# Side-chain swaps in a minibinder against Helicobacter RsfS

The binder covered a surface of the Helicobacter ribosomal silencing factor RsfS made up of strands, neighbouring loops and a helical stretch near the C-terminus, where aromatic side chains lay among charged ones. It was a 64-residue minibinder that met this surface with two helices.

Target sequence: MQENRQEAIEVICQIIEDKKGEDIEIFNLKDTDYFVDFVVIATALIDRHAMALLEELKKQLKAKGESFFHIDEENPDWIVIDLGDIIVHLFTENQRKKFNLEEFLQKLLQEKERKDKNV

Starting binder: NKKKKRMEKFEKSKEKNIEYFEELESNIDQLYMVVKIMRQILYYVNDEELEKELEKIEKKIKKQ

Modelled complex:
């Protein structure tokens, strides 16, 4: 079951790539203080493209046995797909730059690295 | 299961997570980001302290 998390992340990234999502970043937050183990961030071209990415992710991940905690698709310029231990964020480019979630997550990882070095 | 694991991970580091969110409250865009993240937590974690923090942030947004 735990090994399926790496497989699930690979499937998520492959789906996003196949459907022309861009700038995929993966954050392993397992040893940080964050509330989920993994975050995947990708860029969609426009709202309709973000919705198409979401629908393909739902279809293929459900077929592989994933269940969904919650999907926030109210605003297609920022979709949040919660699998429980993995959260996928789909942004349009402007929204990705505006909120800069990567910077926040990078700070969490930098704090993790500093703690590991000092211990 | 996954729900219990989510709860345990949040509870282990609750103060630190709230600290992270408080540091993000420097502008309105970051406040919206924090609200969206907190709502993801609260769908499956019942935590009064986090709910109170979310309410504070929503008040700040409303005053904008």
């Amino acid at each position: 079951m735990q090994e399926n998390r790496q497989e699930a992340i690979e499937v998520i990234c492959q789906i996003i790539e196949d459907k022309k999502g861009e700038d995929i970043e993966i954050f392993n937050l397992k040893d940080t203080d964050y509330f989920v183990d993994f975050v995947v961030i990708a860029t969609a071209l426009i709202d309709r493209h973000a919705m198409a990415l979401l629908e393909e992710l739902k279809k293929q991940l459900k077929a592989k046995g994933e269940s969904f905690f919650h999907i926030d698709e109210e605003n297609p310029d920022w979709i949040v797909i919660d699998l429980g231990d993995i959260i996928v964020h789909l942004f349009t480019e402007n929204q990705r730059k505006k909120f800069n979630l990567e910077e926040f997550l990078q700070k969490l990882l930098q704090e993790k690295e500093r703690k590991d070095k000092n211990v | 299961n996954k729900k219990k694991k989510r709860m345990e991970k949040f509870e282990k580091s609750k103060e630190k997570n709230i600290e992270y969110f408080e540091e993000l409250e420097s502008n309105i865009d970051q406040l919206y980001m924090v609200v969206k993240i907190m709502r993801q937590i609260l769908y499956y974690v019942n935590d009064e302290e986090l709910e109170k923090e979310l309410e504070k942030i929503e008040k700040k947004i409303k005053k904008q």

All structures and effects on binding were computed with a model rather than measured. Each mutant was made from, and compared with, the best design so far, called the template. Swaps always refer to binder residues.

## S13G and L24E

Due to S13G and L24E, the predicted interaction was reinforced. In helix 1, S13 had rested against target D33, which glycine only grazed, while loop position 24 kept its contact with target F104. Elsewhere, binder Q30 gained a hydrogen bond to the backbone of target F99, and binder I37 reached target F104. The benefit may have been indirect, and neither swap could be credited alone. Both were carried forward.

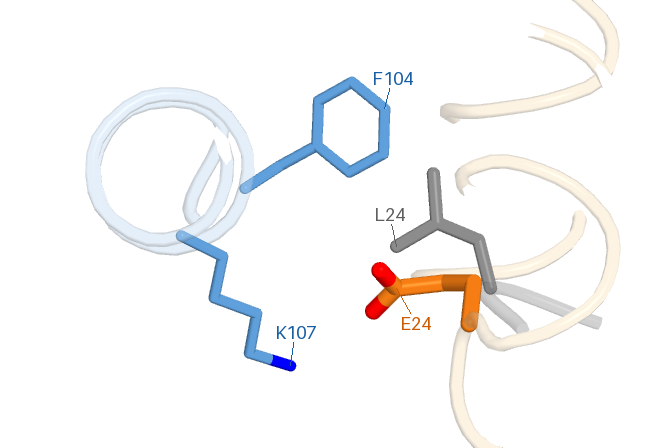
L24E beside target F104 and K107, with the old side chain in gray, the new one in orange and target residues in blue. The close-ups each come from a single predicted structure, whose polar contacts are dashed; some don't hold up in repeat predictions, and the text doesn't count them.

## K9R and Q40R

Predicted binding after K9R and Q40R was far worse than that of the template. K9 had lain along target F35, V36 and D37, forming a salt bridge with the aspartate. Q40, in helix 2, had touched target V80 and hydrogen-bonded to target D82. The mutant could not be placed reliably, perhaps because one or both arginines were too bulky.

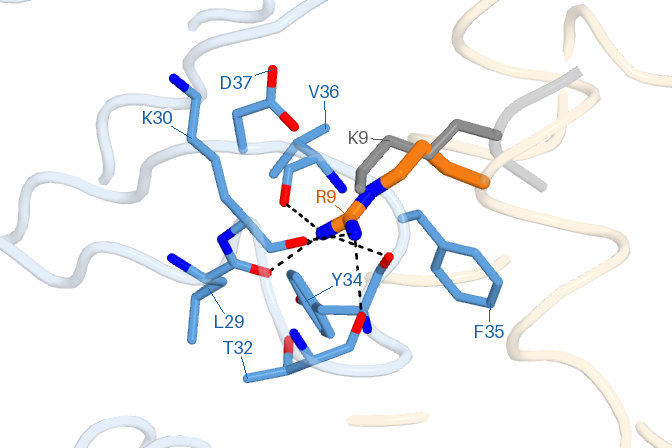
K9R at the target loop that includes Y34, F35, V36 and D37.

## K16Q and Y44L

K16Q with Y44L was expected to weaken the complex greatly. K16 had contacted target D33, close to the like charge of target K115, and Y44 had leaned on target F69 and hydrogen-bonded to its backbone. No dependable structure emerged to show which swap did the damage.

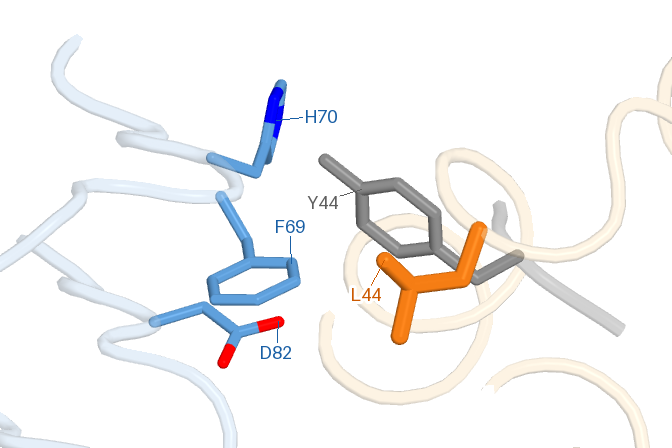
Y44L with target F69, H70 and D82.

## R6Y

R6Y made modelled binding far weaker. From helix 1, the arginine had lain against target F35, F69 and G84, with a salt bridge to target D82 and a hydrogen bond to the G84 backbone. Tyrosine cannot supply that charge pair, which may be why the binder's placement became uncertain.

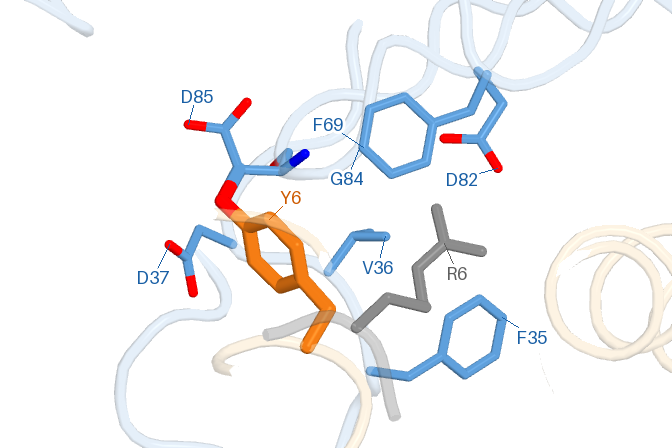
R6Y among target F35, F69, D82 and G84.

## F21W and Y44L

With F21W and Y44L, the computed interaction was undermined. Tryptophan kept the helix 1 contact with target F104, but binder I37 lost its own contact with that ring. Leucine still touched target F69, without tyrosine's hydrogen bond to the backbone. Either swap could have been responsible.

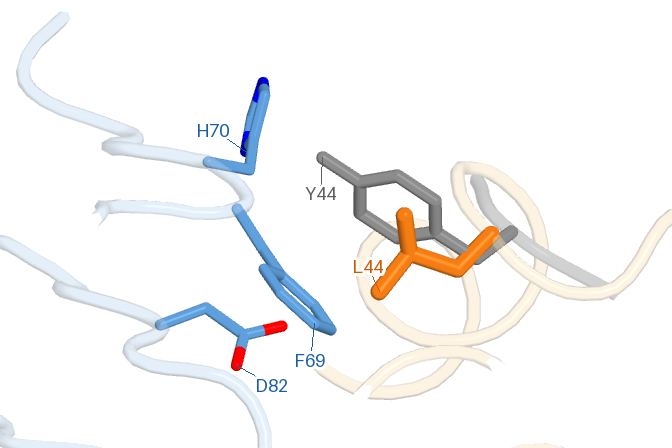
Y44L next to target F69, H70 and D82.

## R6Y and Y44V

After R6Y and Y44V, predicted binding fell far below the template's, and no trustworthy arrangement was found. The swaps removed the charge that had paired with target D82 and the hydroxyl that had bonded to the backbone of target F69. Since R6Y had been very harmful alone, this said little about valine.

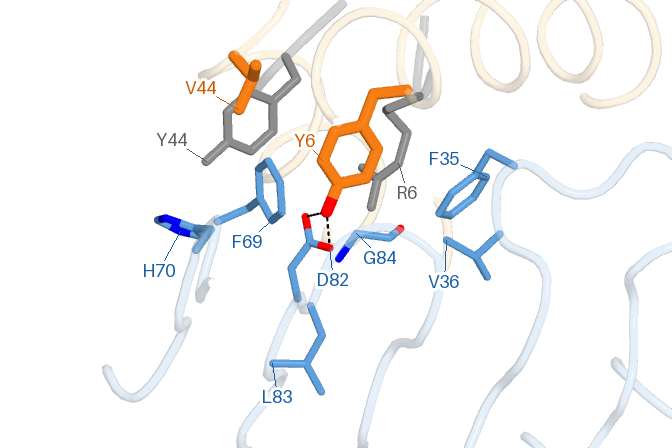
R6Y and Y44V with target F35, F69, H70 and D82.

## R6D

R6D was expected to weaken the complex severely. A short, negative side chain replaced the arginine that had reached target D82 past target F35 and F69. Repulsion and lost packing were plausible causes, though the modelled complex was too uncertain to confirm them.

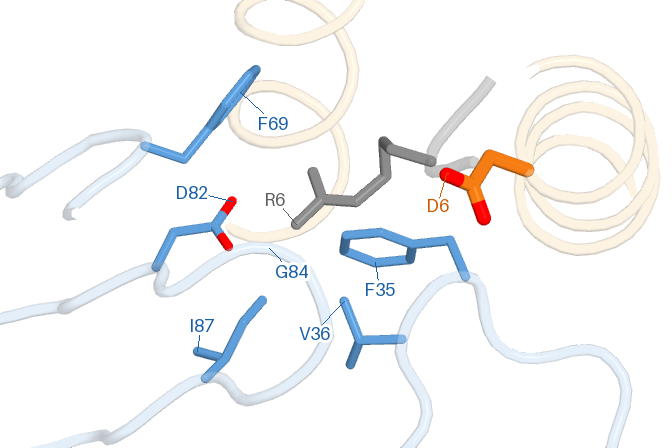
R6D near target F35, F69, D82 and G84.

## K3Y and I41K

K3Y and I41K made predicted binding weaker. Y3 stayed on target F69 and added a hydrogen bond to target S67. K41 stayed on target F35 and added a salt bridge to target D82 and a hydrogen bond to the backbone of target G84. However, the binder shifted: its K2 lost target F69 and L83, and its R6 left target F35 and approached the like charge of target R5. The new lysine may have competed for the partners of binder R6.

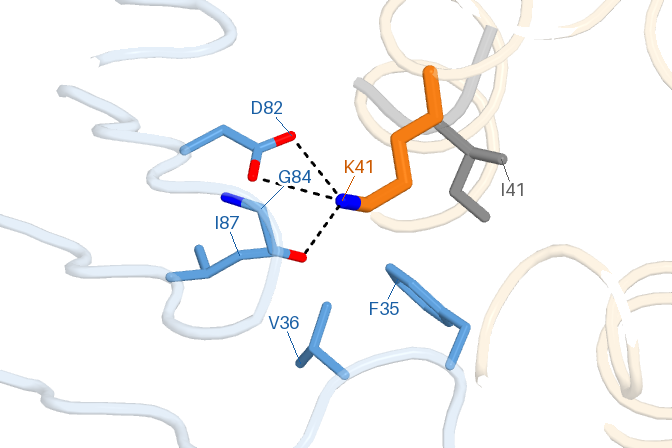
I41K with target F35, D82 and G84, the old binder overlaid on the new pose.

## N17L and Q30E

Due to N17L and Q30E, the modelled interaction was greatly reinforced. Position 17, in helix 1, traded a hydrogen bond to the backbone of target D33 for packing against target Y34. Position 30, in helix 2, lost its bond to the backbone of target F99 and found no lasting partner. Binder F10 and I37 gained contacts with target F35 and Y34, respectively. Leucine plausibly completed a hydrophobic cluster around these rings, although it was not tested alone. Both swaps entered the template.

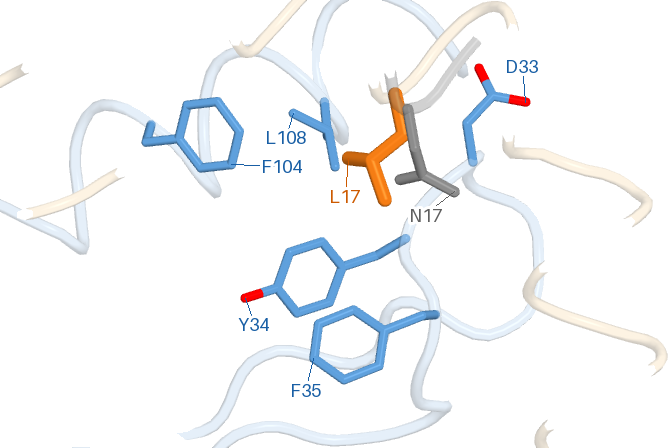
N17L facing target D33, Y34 and F35.

## Q40T

Computed binding after Q40T was far worse than the template's. Threonine kept the contact with target V80 and added one with target H70, but on the other helix binder R6 lost its packing against target F35 and F69. The short, branched side chain may have altered how the two helices sat on the target.

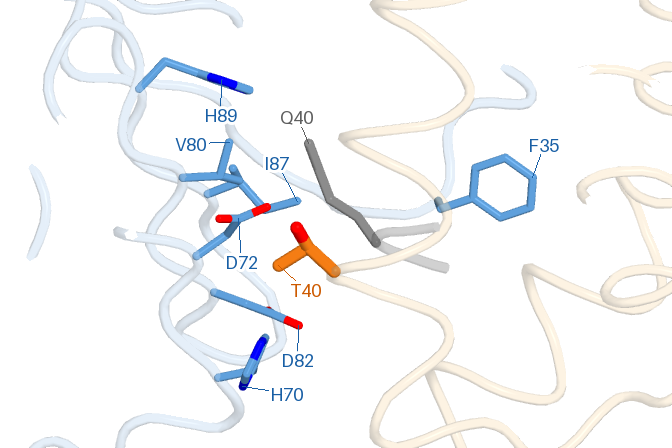
Q40T with target H70, D72, V80 and D82.

## Y44V

Y44V was expected to strengthen the complex. Valine stayed against target F69 and gave up the hydrogen bond to its backbone, while binder K2 gained one to the backbone of target S67. A compact nonpolar contact apparently sufficed at this end of helix 2. The mutant became the template.

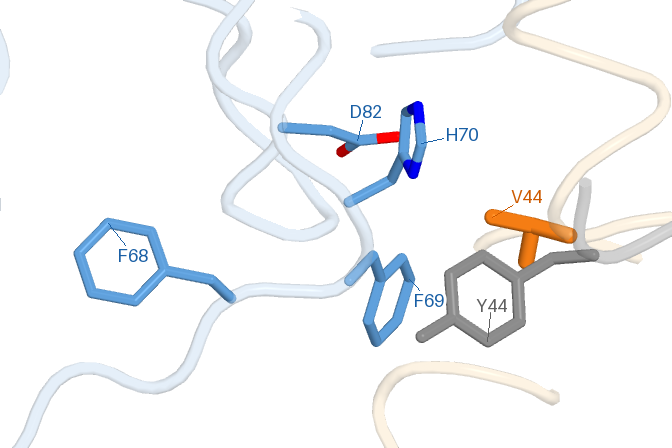
Y44V beside target F68, F69 and H70.

## K16S and E30Q

K16S and E30Q made essentially no difference to predicted binding. Serine hydrogen-bonded to target D33 and removed a positive charge near target K115, and glutamine bonded to the backbone of target K98 and F99. Binder M33, however, lost target L101. The new hydrogen bonds may have done little more than replace bonds to water. Neither swap was kept.

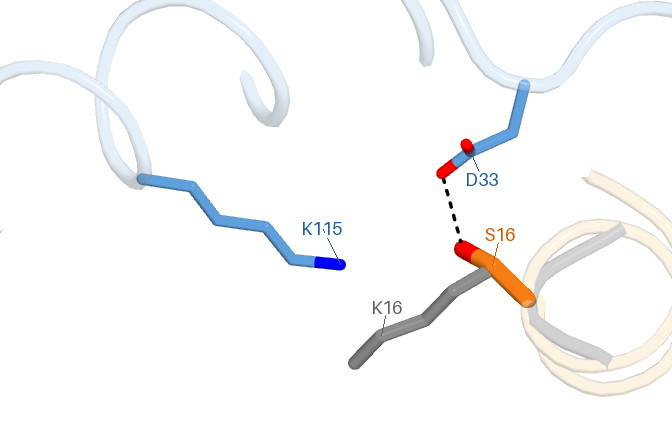
K16S with target D33 and K115.

## Y20A and L31I

Owing to Y20A and L31I, the predicted interaction was badly undermined. In helix 1, Y20 had spanned target D33, F104, L108 and E111, and alanine held none of them. Position 31 had no stable target contact before or after, so the missing aromatic ring was the likelier cause.

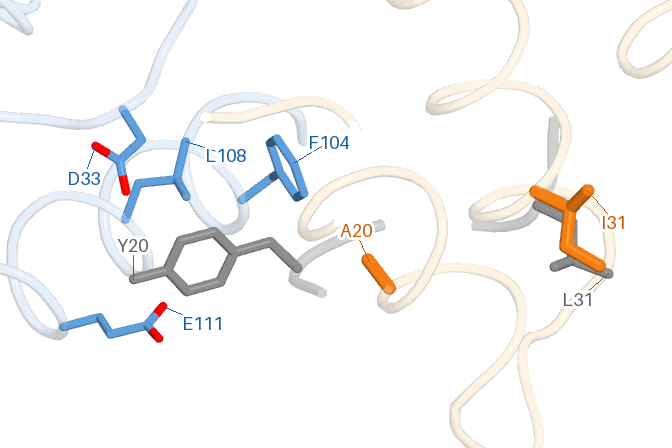
Y20A and L31I with target D33, F104, L108 and E111.

## R6Y and E30Q

Modelled binding after R6Y and E30Q was far poorer than the template's. Tyrosine lay against target F35, F69 and G84 but lacked arginine's salt bridge and hydrogen bond, and binder K2 and K9 lost hydrogen bonds too. Position 30 stayed unengaged. Packing alone seemed insufficient at position 6.

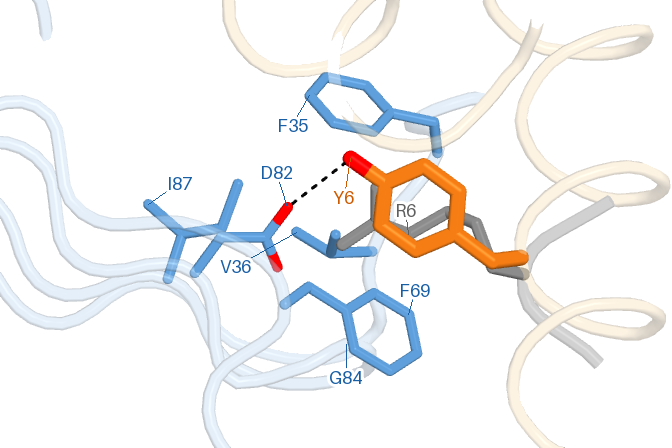
R6Y with target F35, F69, D82 and G84.

## R6Y and S26K

R6Y with S26K was expected to weaken the complex greatly. Loop position 26 had no lasting target contact in either form. Tyrosine again touched target F35 and F69 without the polar links to target D82 and G84, and binder K9 lost its bonds to the backbone of target L29 and K30. The repeated pattern pointed to R6Y.

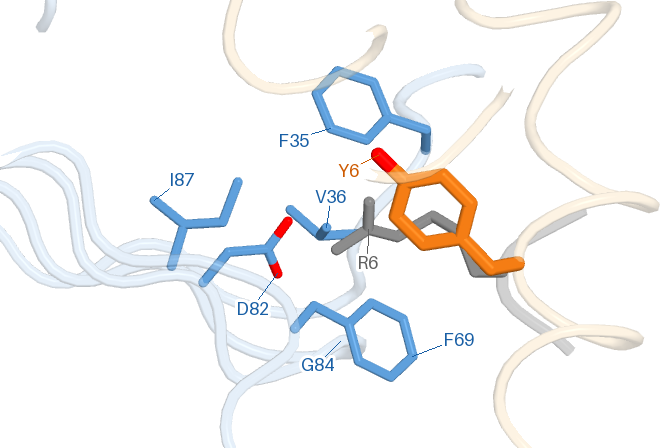
R6Y surrounded by target F35, V36, F69 and D82.

## E24P and D29H

E24P and D29H left computed binding about the same. Proline gave up the loop's contact with target F104 and its salt bridge to target K107. Histidine, early in helix 2, still rested on target K98 and F99 but lost the salt bridge to K98. These charge pairs seemed to contribute little, and the template was retained.

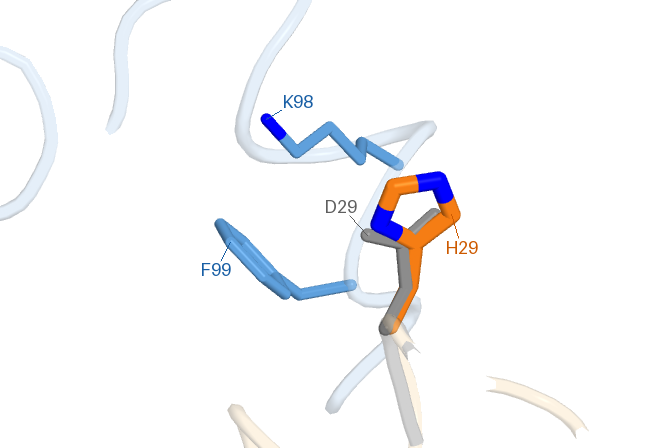
D29H against target K98 and F99.

## K36L and Y43L

Due to K36L and Y43L, the predicted interaction was severely undermined. In helix 2, K36 had paired with target D72, lain along target W78 and bonded to its backbone, while Y43 had touched target H70. Losing lysine's polar links was a plausible cause, but the swaps were not separated and no reliable pose was obtained.

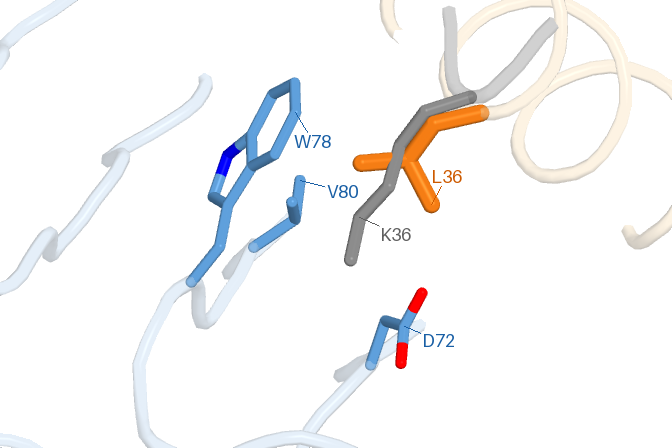
K36L with target D72, W78 and V80, the mutant overlaid on the earlier design's pose.

## K2S and K3E

Predicted binding after K2S and K3E was far worse than that of the template. K2 had hydrogen-bonded to target S67 and L83 and rested on target F69, which K3 only brushed. Neither replacement held a contact, and binder R6 and L17 lost packing too. The start of helix 1 probably lost an anchor.

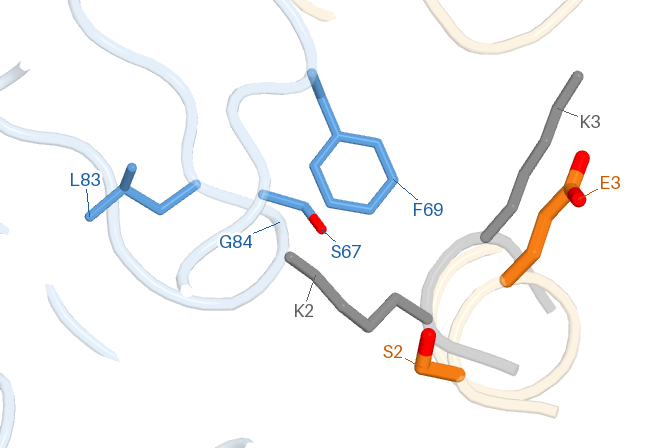
K2S and K3E near target S67, F69, L83 and G84.

## K5R and Y43V

K5R and Y43V were expected to leave the complex roughly as stable. Arginine gave the previously unengaged position 5 a salt bridge to target D37, but binder K9 lost its own, suggesting an even exchange. Valine preserved the contact with target H70. The swaps were not kept.

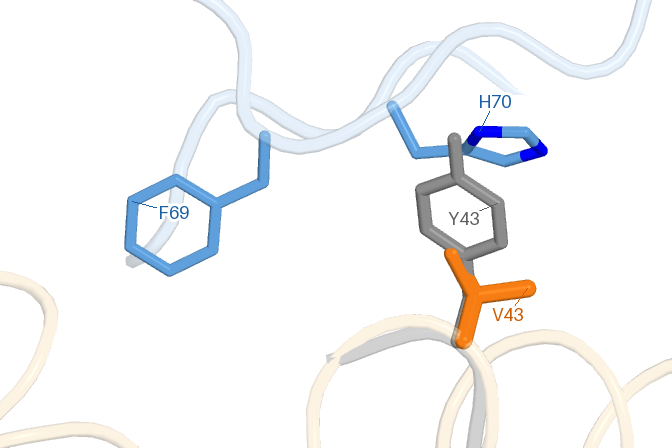
Y43V beside target F69 and H70.

## The resulting design

The best design carried S13G, N17L, L24E, Q30E and Y44V, and was predicted to bind far better than the starting binder.

Final sequence: NKKKKRMEKFEKGKEKLIEYFEEEESNIDELYMVVKIMRQILYVVNDEELEKELEKIEKKIKKQ

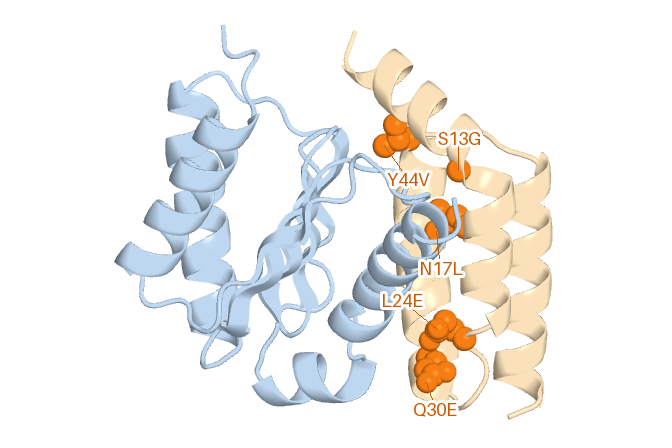
The whole final complex, with the target in pale blue, the binder in pale orange and side chains that differ from the start as orange spheres.

## What RsfS wanted from a binder

On helix 1, the predictions most clearly favored arginine at position 6, which combined packing on target F35 and F69 with a salt bridge to target D82. Paired swaps also suggested lysines at 2 and 9 for bonding to the target backbone, leucine at 17 against target Y34, and a large aromatic side chain at 20 against target F104 and L108.

On helix 2, they favored glutamine over threonine at 40, a small hydrophobic valine at 44 and, less directly, lysine at 36 facing target D72. Nonpolar binder residues 33, 37 and 41 covered the target's aromatic rings. Binder positions 5, 16, 24, 29, 30 and 43 appeared to tolerate some variation.

The predictions argued against tyrosine or aspartate at 6, against trimming side chains with several target partners, such as those at 2 and 20, and against gaining a local contact at the cost of dislodging binder R6.